Ranking antibody Fv variants against aq_532

The target was aq_532, an uncharacterized protein from Aquifex aeolicus, represented by this sequence: SDYLLRAESLFSQLKDANAKEETPYLYGKVKGYYEAIKLYAVEYKEDRIKTLFTLMSKNTKKAVRGAYTEREPLTELITFEPRVYFEEYCDGIMDECFYEKHYEKEKFIELVDYFSLKRRVEFLRNHEGKYCAPFDFGMAEALFNAVSLELMQEKPDEKVLIALREKLEPILVMAEEKLRYAMKKELPCYRNRLSEHIGYWKP

The site was a helical surface rich in lysine and arginine, with small polar and hydrophobic side chains among them. The binder was an antibody Fv, which began as: VH: QVTLKESGPTLVKPTQTLTLTCTFSGFSLSTMGVGVAWIRQPPGKALEWLADIYWDDDQDYYPALKNRLTITKDTSKNQVVLTMTNMDPVDTATYYCARIEAHFDAQGPFDYWGQGTLVTVSS VL: EIVLTQSPDFQSVTPKEKVTITCRASQSIGNYIHWYQQKPDQYPKLLIKYASDSTSGVPSRFSGSGSGTDFTLTINSLEAEDAATYYCQQSHRLPWTFGQGTKVEIK

Structure prediction before any mutation:
């Protein structure tokens, strides 16, 4: 489709900037959005493709600029925040009332194990995933954002959610393994990153 | 209906700082993907992109002018401001602000333009 | 920096005849090229995006074609109101750049 042709142009820009080496987190994020777009293209869901392509193109622009300026910031994390409600029921015999916690779109949340995915992505984001597993973390973050965006739809598509989760899981596991190894071995990406990340000290 | 309008001084002396404000309506810089650019056109000459800024505060500048340009936004006022230092007679041009087509591609075309404001740099 | 070279710089064309304007990029830009119309003393208006996609409100007589480095804007039956300067613009690689323009007049 036209979006896939435009995606080739974006990857040409990334190649010219050596973004895979210079900005691997943003490169991974662009790649993750591209993989999500391809899943939606099979299902012909153009509105979702447009949203994902906007994010893909913006992260491409940031990756190319970052490669030339030696700066690679964290970019968007999109989280679905479901409404919580409680169903009250009362035991007339015991004269007691109990509450059962429910979420909007609970079926879809459970289908992808959303809260677990969210917690795992946030852990990587908050613990140097960008430095210790940049490509895998970036790609996982983009695929997670696609899951969040699908859950935000009025009627989420189960087939797409399953496909996104299947693509996301192995990449997320790889990022987690790389980060865990780096933490255990106290590799420079983890041990030194607080000073560089906080080390806005070299203005 | 999308509209943009440039405002600021029309006459500036050499070495002075130019500040231009783009006020727009019909869209918001809080919307994901949305950007606003500044483009200028010297009299009788081609268009020249200067800078842009997006909803996420991401910004880029024409490299040769980077040290002279600052672009900022005020999302609550639907305004984008361009500041250009050390003005020179060669900077005499009509200055436009334009929306970057935001719903499909952050590297999209300029789909809506303001009317432009002529800024003359002369002693 | 990508240079866009338009041809011709100027055309004087009989009404109802076909106008062809070319734009050549100094390197491949995929389909990230857009065309603008600027009438005298007016602001530019977007005509064609991504080489060939028309925009809302643009007459069907305007069309675009090409990919890579060579692009064409065509007006298949020139109207009096089409007298203007036409610009191509690329958004493939920063800085975004415009062609030098092609002025079209009614003969």
């Amino acid at each position: 489709s036209d979006y896939l042709l435009r995606a080739e142009s974006l990857f040409s820009q990334l190649k010219d900037a050596n973004a895979k080496e210079e900005t691997p987190y943003l490169y991974g994020k662009v790649k993750g959005y591209y993989e999500a777009i391809k899943l939606y293209a099979v299902e012909y869901k153009e509105d979702r493709i447009k949203t994902l392509f906007t994010l893909m193109s913006k992260n491409t622009k940031k990756a190319v600029r970052g490669a030339y300026t030696e700066r690679e910031p964290l970019t968007e994390l999109i989280t679905f925040e479901p409404r919580v409600y409680f169903e009250e029921y009362c035991d007339g015999i015991m004269d007691e009332c109990f509450y059962e916690k429910h979420y909007e779109k609970e079926k879809f949340i459970e289908l992808v194990d959303y809260f677990s995915l969210k917690r795992r992505v946030e852990f990587l984001r908050n613990h140097e995933g960008k430095y210790c597993a940049p490509f895998d973390f970036g790609m996982a973050e983009a695929l997670f954002n696609a899951v969040s965006l699908e859950l935000m739809q009025e009627k989420p598509d189960e087939k797409v959610l399953i496909a996104l989760r299947e693509k996301l899981e192995p990449i997320l596991v790889m990022a987690e393994e790389k980060l865990r190894y780096a933490m255990k071995k106290e590799l420079p990406c983890y041990r030194n990153r607080l000073s560089e990340h906080i080390g806005y000290w070299k203005p | 209906q999308v509209t943009l309008k440039e405002s600021g001084p029309t006459l500036v002396k050499p070495t002075q700082t130019l500040t231009l404000t783009c006020t727009f309506s019909g869209f918001s810089l809080s919307t994901m993907g949305v950007g606003v650019a500044w483009i200028r056109q010297p009299p009788g000459k081609a268009l020249e992109w200067l800078a842009d800024i997006y909803w996420d505060d991401d910004q880029d500048y024409y490299p040769a002018l980077k040290n002279r340009l600052t672009i900022t936004k005020d999302t609550s006022k639907n305004q984008v401001v361009l500041t250009m230092t050390n003005m020179d007679p060669v900077d005499t041009a009509t200055y436009y602000c334009a929306r970057i087509e935001a719903h499909f591609d952050a590297q999209g075309p300029f789909d809506y333009w303001g009317q432009g404001t002529l800024v003359t740099v002369s002693s | 920096e990508i240079v866009l070279t338009q041809s011709p710089d100027f055309q004087s064309v009989t009404p109802k005849e076909k106008v062809t304007i070319t734009c050549r990029a100094s390197q491949s830009i995929g389909n990230y090229i857009h065309w603008y119309q600027q009438k005298p003393d007016q602001y530019p208006k977007l005509l064609i995006k991504y080489a060939s996609d028309s925009t809302s409100g643009v007459p069907s007589r305007f069309s675009g074609s090409g990919s890579g480095t060579d692009f064409t804007l065509t007006i298949n039956s020139l109207e009096a109101e089409d007298a203007a300067t036409y610009y191509c613009q690329q958004s493939h690689r920063l800085p975004w750049t415009f062609g030098q323009g092609t002025k079209v007049e009614i003969k």

Residues are numbered sequentially along each chain, not by an antibody scheme. Binder residues are marked heavy-chain or light-chain, and all others belong to the target. Every structure and binding effect here came from computer modelling, and none was measured. Each step was compared with the parent sequence, meaning the best design up to that point.

1. Per the model, light-chain H92Y probably raised affinity for the target. In CDR-L3, the histidine had rested against target Q13. The tyrosine lay against S12 and Q13, hydrogen bonded to their backbone, and reached D16 with a further hydrogen bond. Its longer, hydroxyl-tipped side chain seemed better able to span this polar stretch of helix. The variant became the parent sequence.

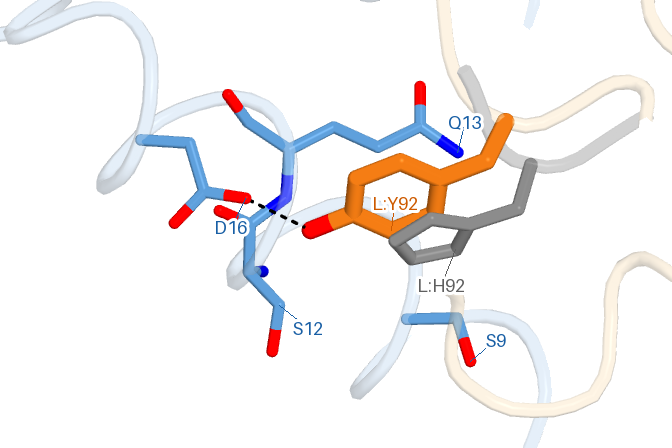
Light-chain H92Y is shown with the old side chain in gray, the new one in orange, and target S9, S12, Q13 and D16 in blue. Each close-up shows one of several predicted models, with close polar atoms joined by dashes; a bond that most other predictions lack is treated as absent in the text.

2. When heavy-chain M32W, D60Y and H103T were put into the binder, predicted affinity fell sharply. In the parent sequence, the CDR-H1 methionine touched target T51 and L55, the CDR-H2 aspartate formed salt bridges with K61 and R65, and the CDR-H3 histidine made a backbone hydrogen bond to T54. The variant could not be placed reliably, so its contacts were unknown. Lost charge pairing or crowding by tryptophan could have contributed, but neither was tested alone. The parent sequence was kept.

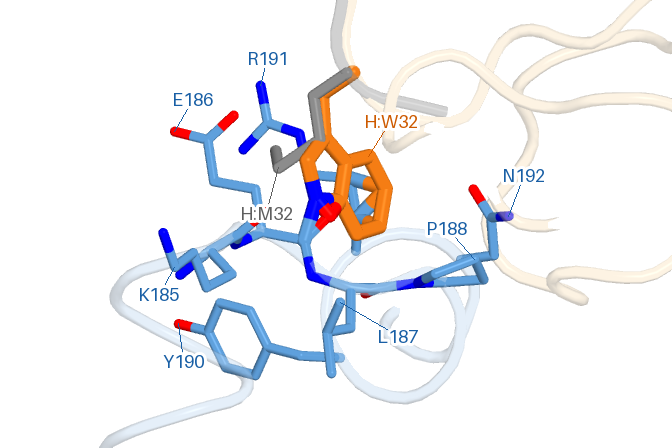
Heavy-chain M32W is shown near target K185, E186, L187, P188 and Y190, with the parent overlaid on the variant's pose.

3. The predicted effect of heavy-chain D105F and A106E with light-chain Y92T was strongly detrimental. In CDR-H3, the aspartate had touched target F53 and hydrogen bonded to S57, while the alanine sat against S57 and K58. The model found no dependable arrangement for the variant. Larger side chains may not have fitted so close to the helix, and threonine lacked the tyrosine's reach toward D16, but the blame could not be divided. None was carried forward.

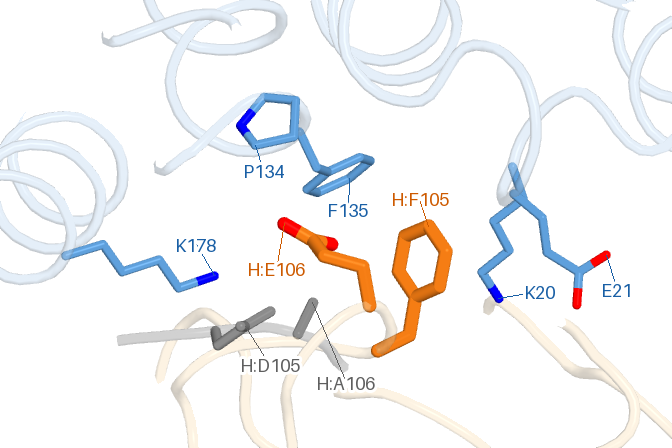
Heavy-chain D105F and A106E are shown near target K20, E21, P134, F135 and K178, with the parent overlaid on the variant's pose.

4. Per the model, heavy-chain M32F and Q59E with light-chain R93K probably raised affinity by a large margin. The CDR-H1 phenylalanine kept the methionine's contacts with target T51 and L55 and added T54, suggesting that a flat ring suited this patch of methyl groups. Heavy-chain position 59 in CDR-H2 only grazed R65 before and after, and the CDR-L3 lysine touched Y68 more lightly than the arginine had. Elsewhere, heavy-chain D105 gained a salt bridge with target R6, while heavy-chain Q107 lost its hydrogen bond to Q13. The phenylalanine offered the most visible explanation, although its contribution was not isolated. All three substitutions entered the parent sequence.

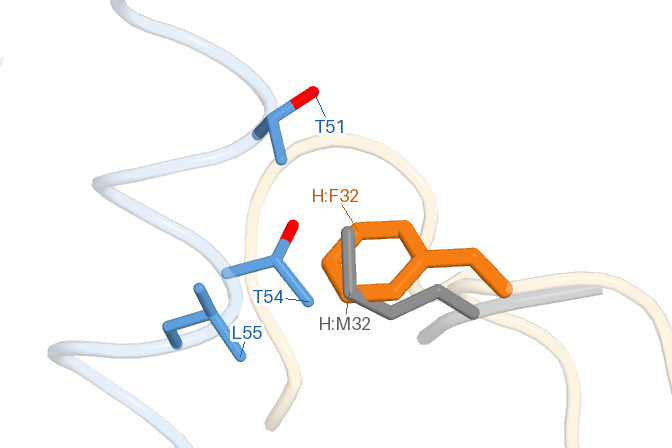
Heavy-chain M32F is shown with target T51, T54 and L55.

5. With heavy-chain W55M and light-chain K93R in the binder, computed affinity dropped steeply. The CDR-H2 tryptophan had lain against target T54 and K58, whereas the lysine only brushed Y68. No trustworthy structure emerged for the variant. Since arginine had been accommodated at light-chain position 93 earlier, loss of the broad indole ring was the likelier cause, though this remained an inference. Both substitutions were discarded.

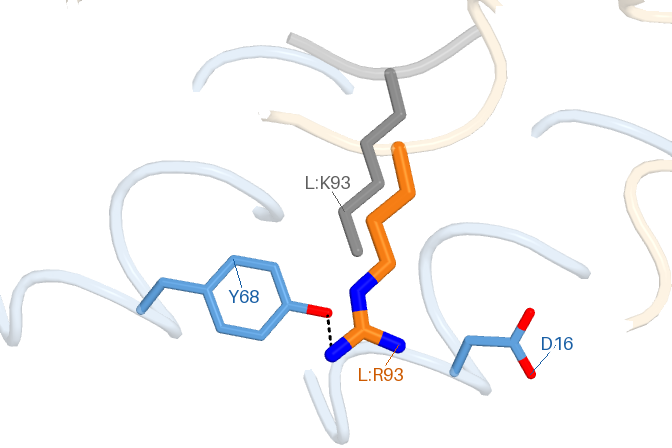
Light-chain K93R is shown with target D16 and Y68.

6. The modelled effect of heavy-chain H103F and light-chain K93D on binding was detrimental. The phenylalanine traded the histidine's backbone hydrogen bond to target T54 for contact with K50 and T51, and the aspartate only skimmed V64 and Y68. Some contacts appeared elsewhere, but heavy-chain A102 and D105 lost backbone hydrogen bonds to T54, and the latter also lost its bond to S57. The new packing may not have repaid this disturbance of CDR-H3, although the light-chain charge reversal could also have mattered. The parent sequence stood.

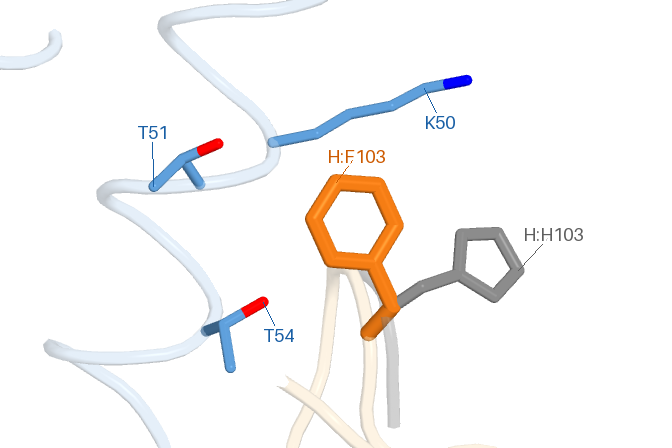
Heavy-chain H103F is shown with target K50, T51 and T54.

7. According to the model, light-chain Y32W probably lowered affinity greatly. The CDR-L1 tyrosine had sat against target S9, and the tryptophan variant's position on the target was uncertain. That modest contact did not explain so large a loss. The wider ring may have fitted poorly, or the hydroxyl may have mattered, but an aromatic ring alone was evidently not enough. Tyrosine was retained.

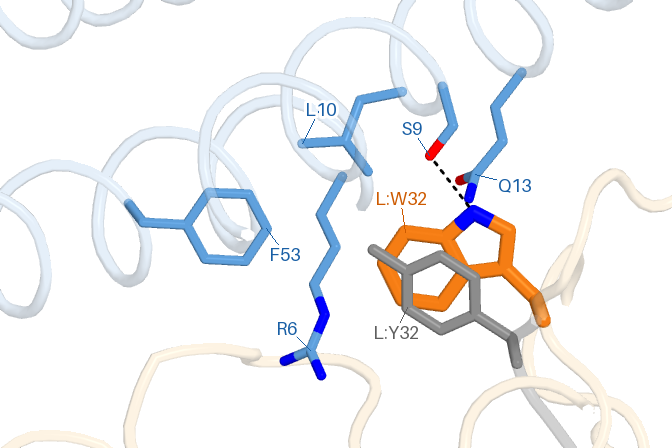
Light-chain Y32W is shown with target R6, S9, L10, Q13 and F53.

8. When heavy-chain D56N and light-chain K93R were introduced, predicted affinity fell far below that of the parent sequence. The CDR-H2 aspartate had formed salt bridges with target K58 and K62, while the light-chain lysine hardly reached Y68. The variant gave no reliable contacts to compare. Asparagine has nearly the shape of aspartate but no charge, so lost ion pairing was a plausible cause, though the arginine could not be ruled out. Neither was kept.

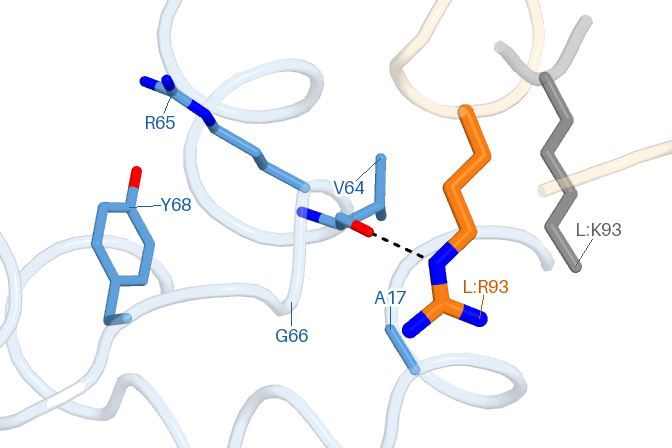
Light-chain K93R is shown with target A17, V64, R65, G66 and Y68.

9. The computed effect of heavy-chain H103Y and F104Y on binding was favorable. Heavy-chain Y103 leaned on target K50 in place of the histidine's backbone hydrogen bond to T54. Heavy-chain Y104 preserved the phenylalanine's contacts with R6 and K50 and its backbone bonding to T54, and it added contact with F53 and a hydrogen bond to D2. Heavy-chain Q107 also regained its bond to Q13. As in step 6, neighboring CDR-H3 residues lost backbone bonds to T54, so that loss alone did not decide the outcome. The hydroxyl reaching D2 may have tipped the balance, but the tyrosines were tested only together. Both joined the parent sequence.

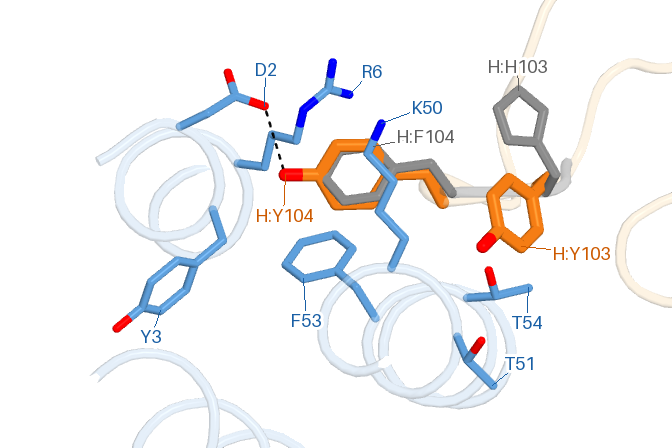
Heavy-chain H103Y and F104Y are shown with target D2, Y3, R6, K50, T51, F53 and T54.

10. Per the model, heavy-chain G33Y and Y104D with light-chain Y32S probably cut affinity severely. The CDR-H1 glycine had lain just within reach of target T54, perhaps leaving little room for a ring. The other substitutions removed the tyrosine that met D2, R6, K50 and F53 and the one that met S9. Without a credible model of the complex, crowding could not be distinguished from lost aromatic packing. The parent sequence was unchanged.

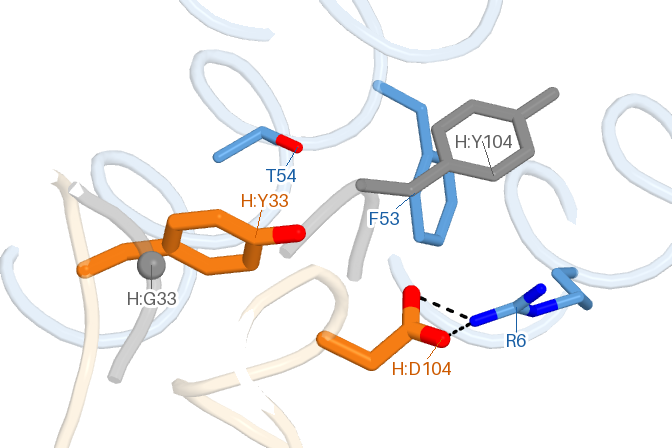
Heavy-chain Y104D and G33Y are shown near target R6, F53 and T54, with the parent overlaid on the variant's pose.

11. When heavy-chain D58N went into the binder, expected affinity fell sharply. This CDR-H2 aspartate had rested against target K58 and K62 and formed salt bridges with K58, K61 and R65. The asparagine variant could not be positioned with confidence. Because this lone substitution kept the size while removing the charge, it gave the clearest evidence that the basic cluster favored a carboxylate. Aspartate stayed.

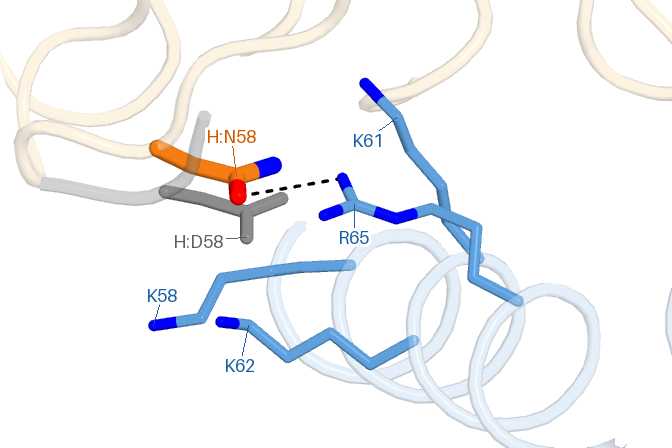
Heavy-chain D58N is shown with target K58, K61, K62 and R65.

12. The predicted effect of light-chain Y92R on binding was highly detrimental. In the current parent sequence, the tyrosine lay against target Q13, without the hydrogen bonds seen in step 1. Where the arginine would sit remained unresolved. A flexible cation may have been a poor replacement for a flat, neutral ring, particularly at a site already rich in positive charge. The substitution was dropped.

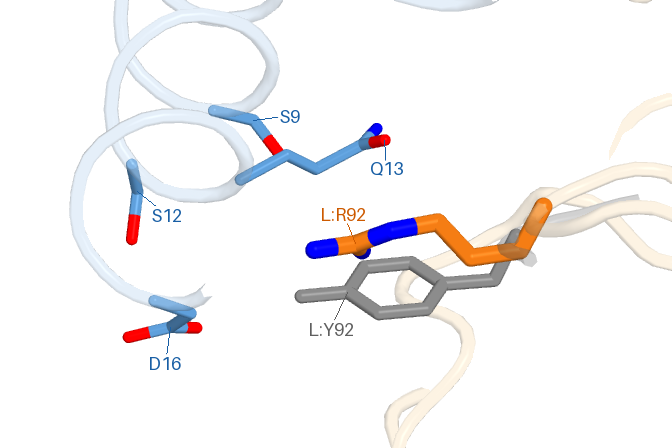
Light-chain Y92R is shown with target S9, S12, Q13 and D16.

13. By the model's estimate, light-chain Y32Q and Y92N probably lowered affinity by a wide margin. The glutamine replaced packing against target S9 with a hydrogen bond and also touched Q13, while the asparagine kept its predecessor's contact with Q13. CDR-H3 gained hydrogen bonds, but heavy-chain Y54, D58 and Y103 lost their packing against target K58, K62 and K50, respectively. New hydrogen bonds apparently did not make up for the lost rings, perhaps because exposed amides bond about as well to water. Both tyrosines were kept.

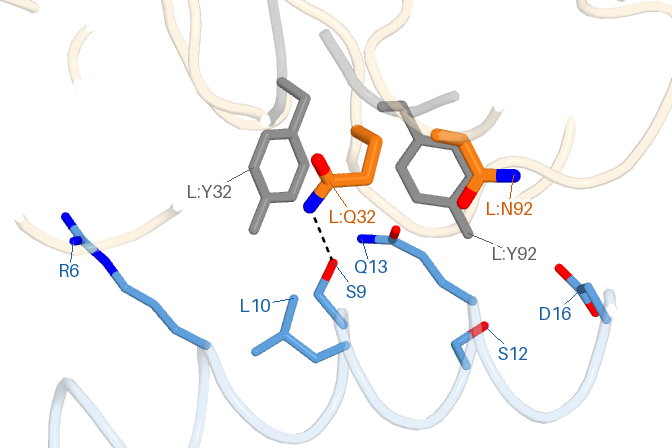
Light-chain Y32Q and Y92N are shown with target R6, S9, L10, S12, Q13 and D16.

14. When heavy-chain Y54R was put into the binder, modelled affinity dropped a long way. The CDR-H2 tyrosine had lain against target K58, and no convincing placement was found for the variant. A ring can cover the hydrocarbon stem of a lysine, whereas arginine would probably have been repelled by K58 and nearby K61. The parent sequence was retained.

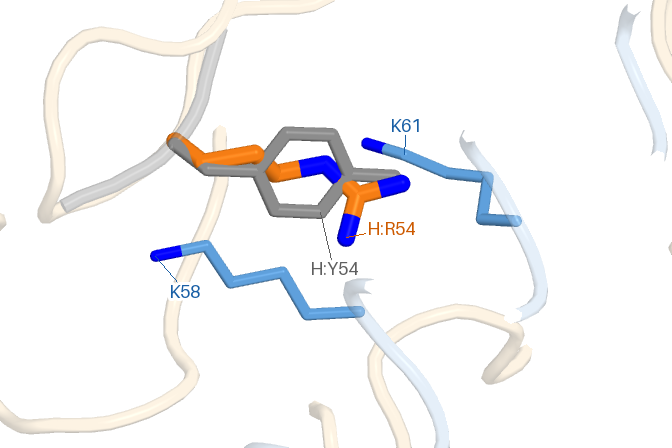
Heavy-chain Y54R is shown with target K58 and K61.

The best design overall came from step 9 and was predicted to bind far better than the start. It carried heavy-chain M32F, Q59E, H103Y and F104Y with light-chain H92Y and R93K, and its interface was modelled with confidence.

Its sequence was: VH: QVTLKESGPTLVKPTQTLTLTCTFSGFSLSTFGVGVAWIRQPPGKALEWLADIYWDDDEDYYPALKNRLTITKDTSKNQVVLTMTNMDPVDTATYYCARIEAYYDAQGPFDYWGQGTLVTVSS VL: EIVLTQSPDFQSVTPKEKVTITCRASQSIGNYIHWYQQKPDQYPKLLIKYASDSTSGVPSRFSGSGSGTDFTLTINSLEAEDAATYYCQQSYKLPWTFGQGTKVEIK

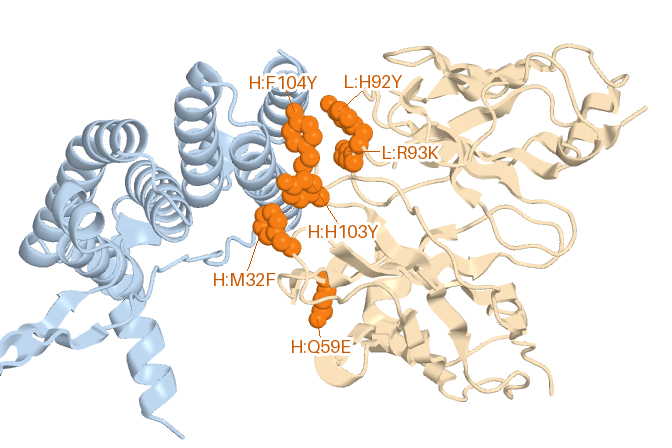
The whole final complex is shown with the target in pale blue, the binder in pale orange, and side chains that differ from the start as orange spheres.

Taken together, the predictions favored an acidic patch flanked by aromatic rings. Heavy-chain D56, D58 and D60 supplied carboxylates to the target cluster of K58, K61, K62 and R65, while heavy-chain D105 paired with target R6. Heavy-chain Y54 and W55 covered target K58, and the small heavy-chain A106 fitted against S57. The best-ranked combination also had phenylalanine at heavy-chain 32, over target T51, T54 and L55, and tyrosines at heavy-chain 103 and 104, around K50 and reaching D2, although these were never tested singly. Tyrosine was preferred at light-chain 32 and 92, facing S9 and Q13. The predictions argued against neutralizing the CDR-H2 acids, placing a positive charge beside them, exchanging interface rings for small polar or charged side chains, and enlarging light-chain Y32 to tryptophan.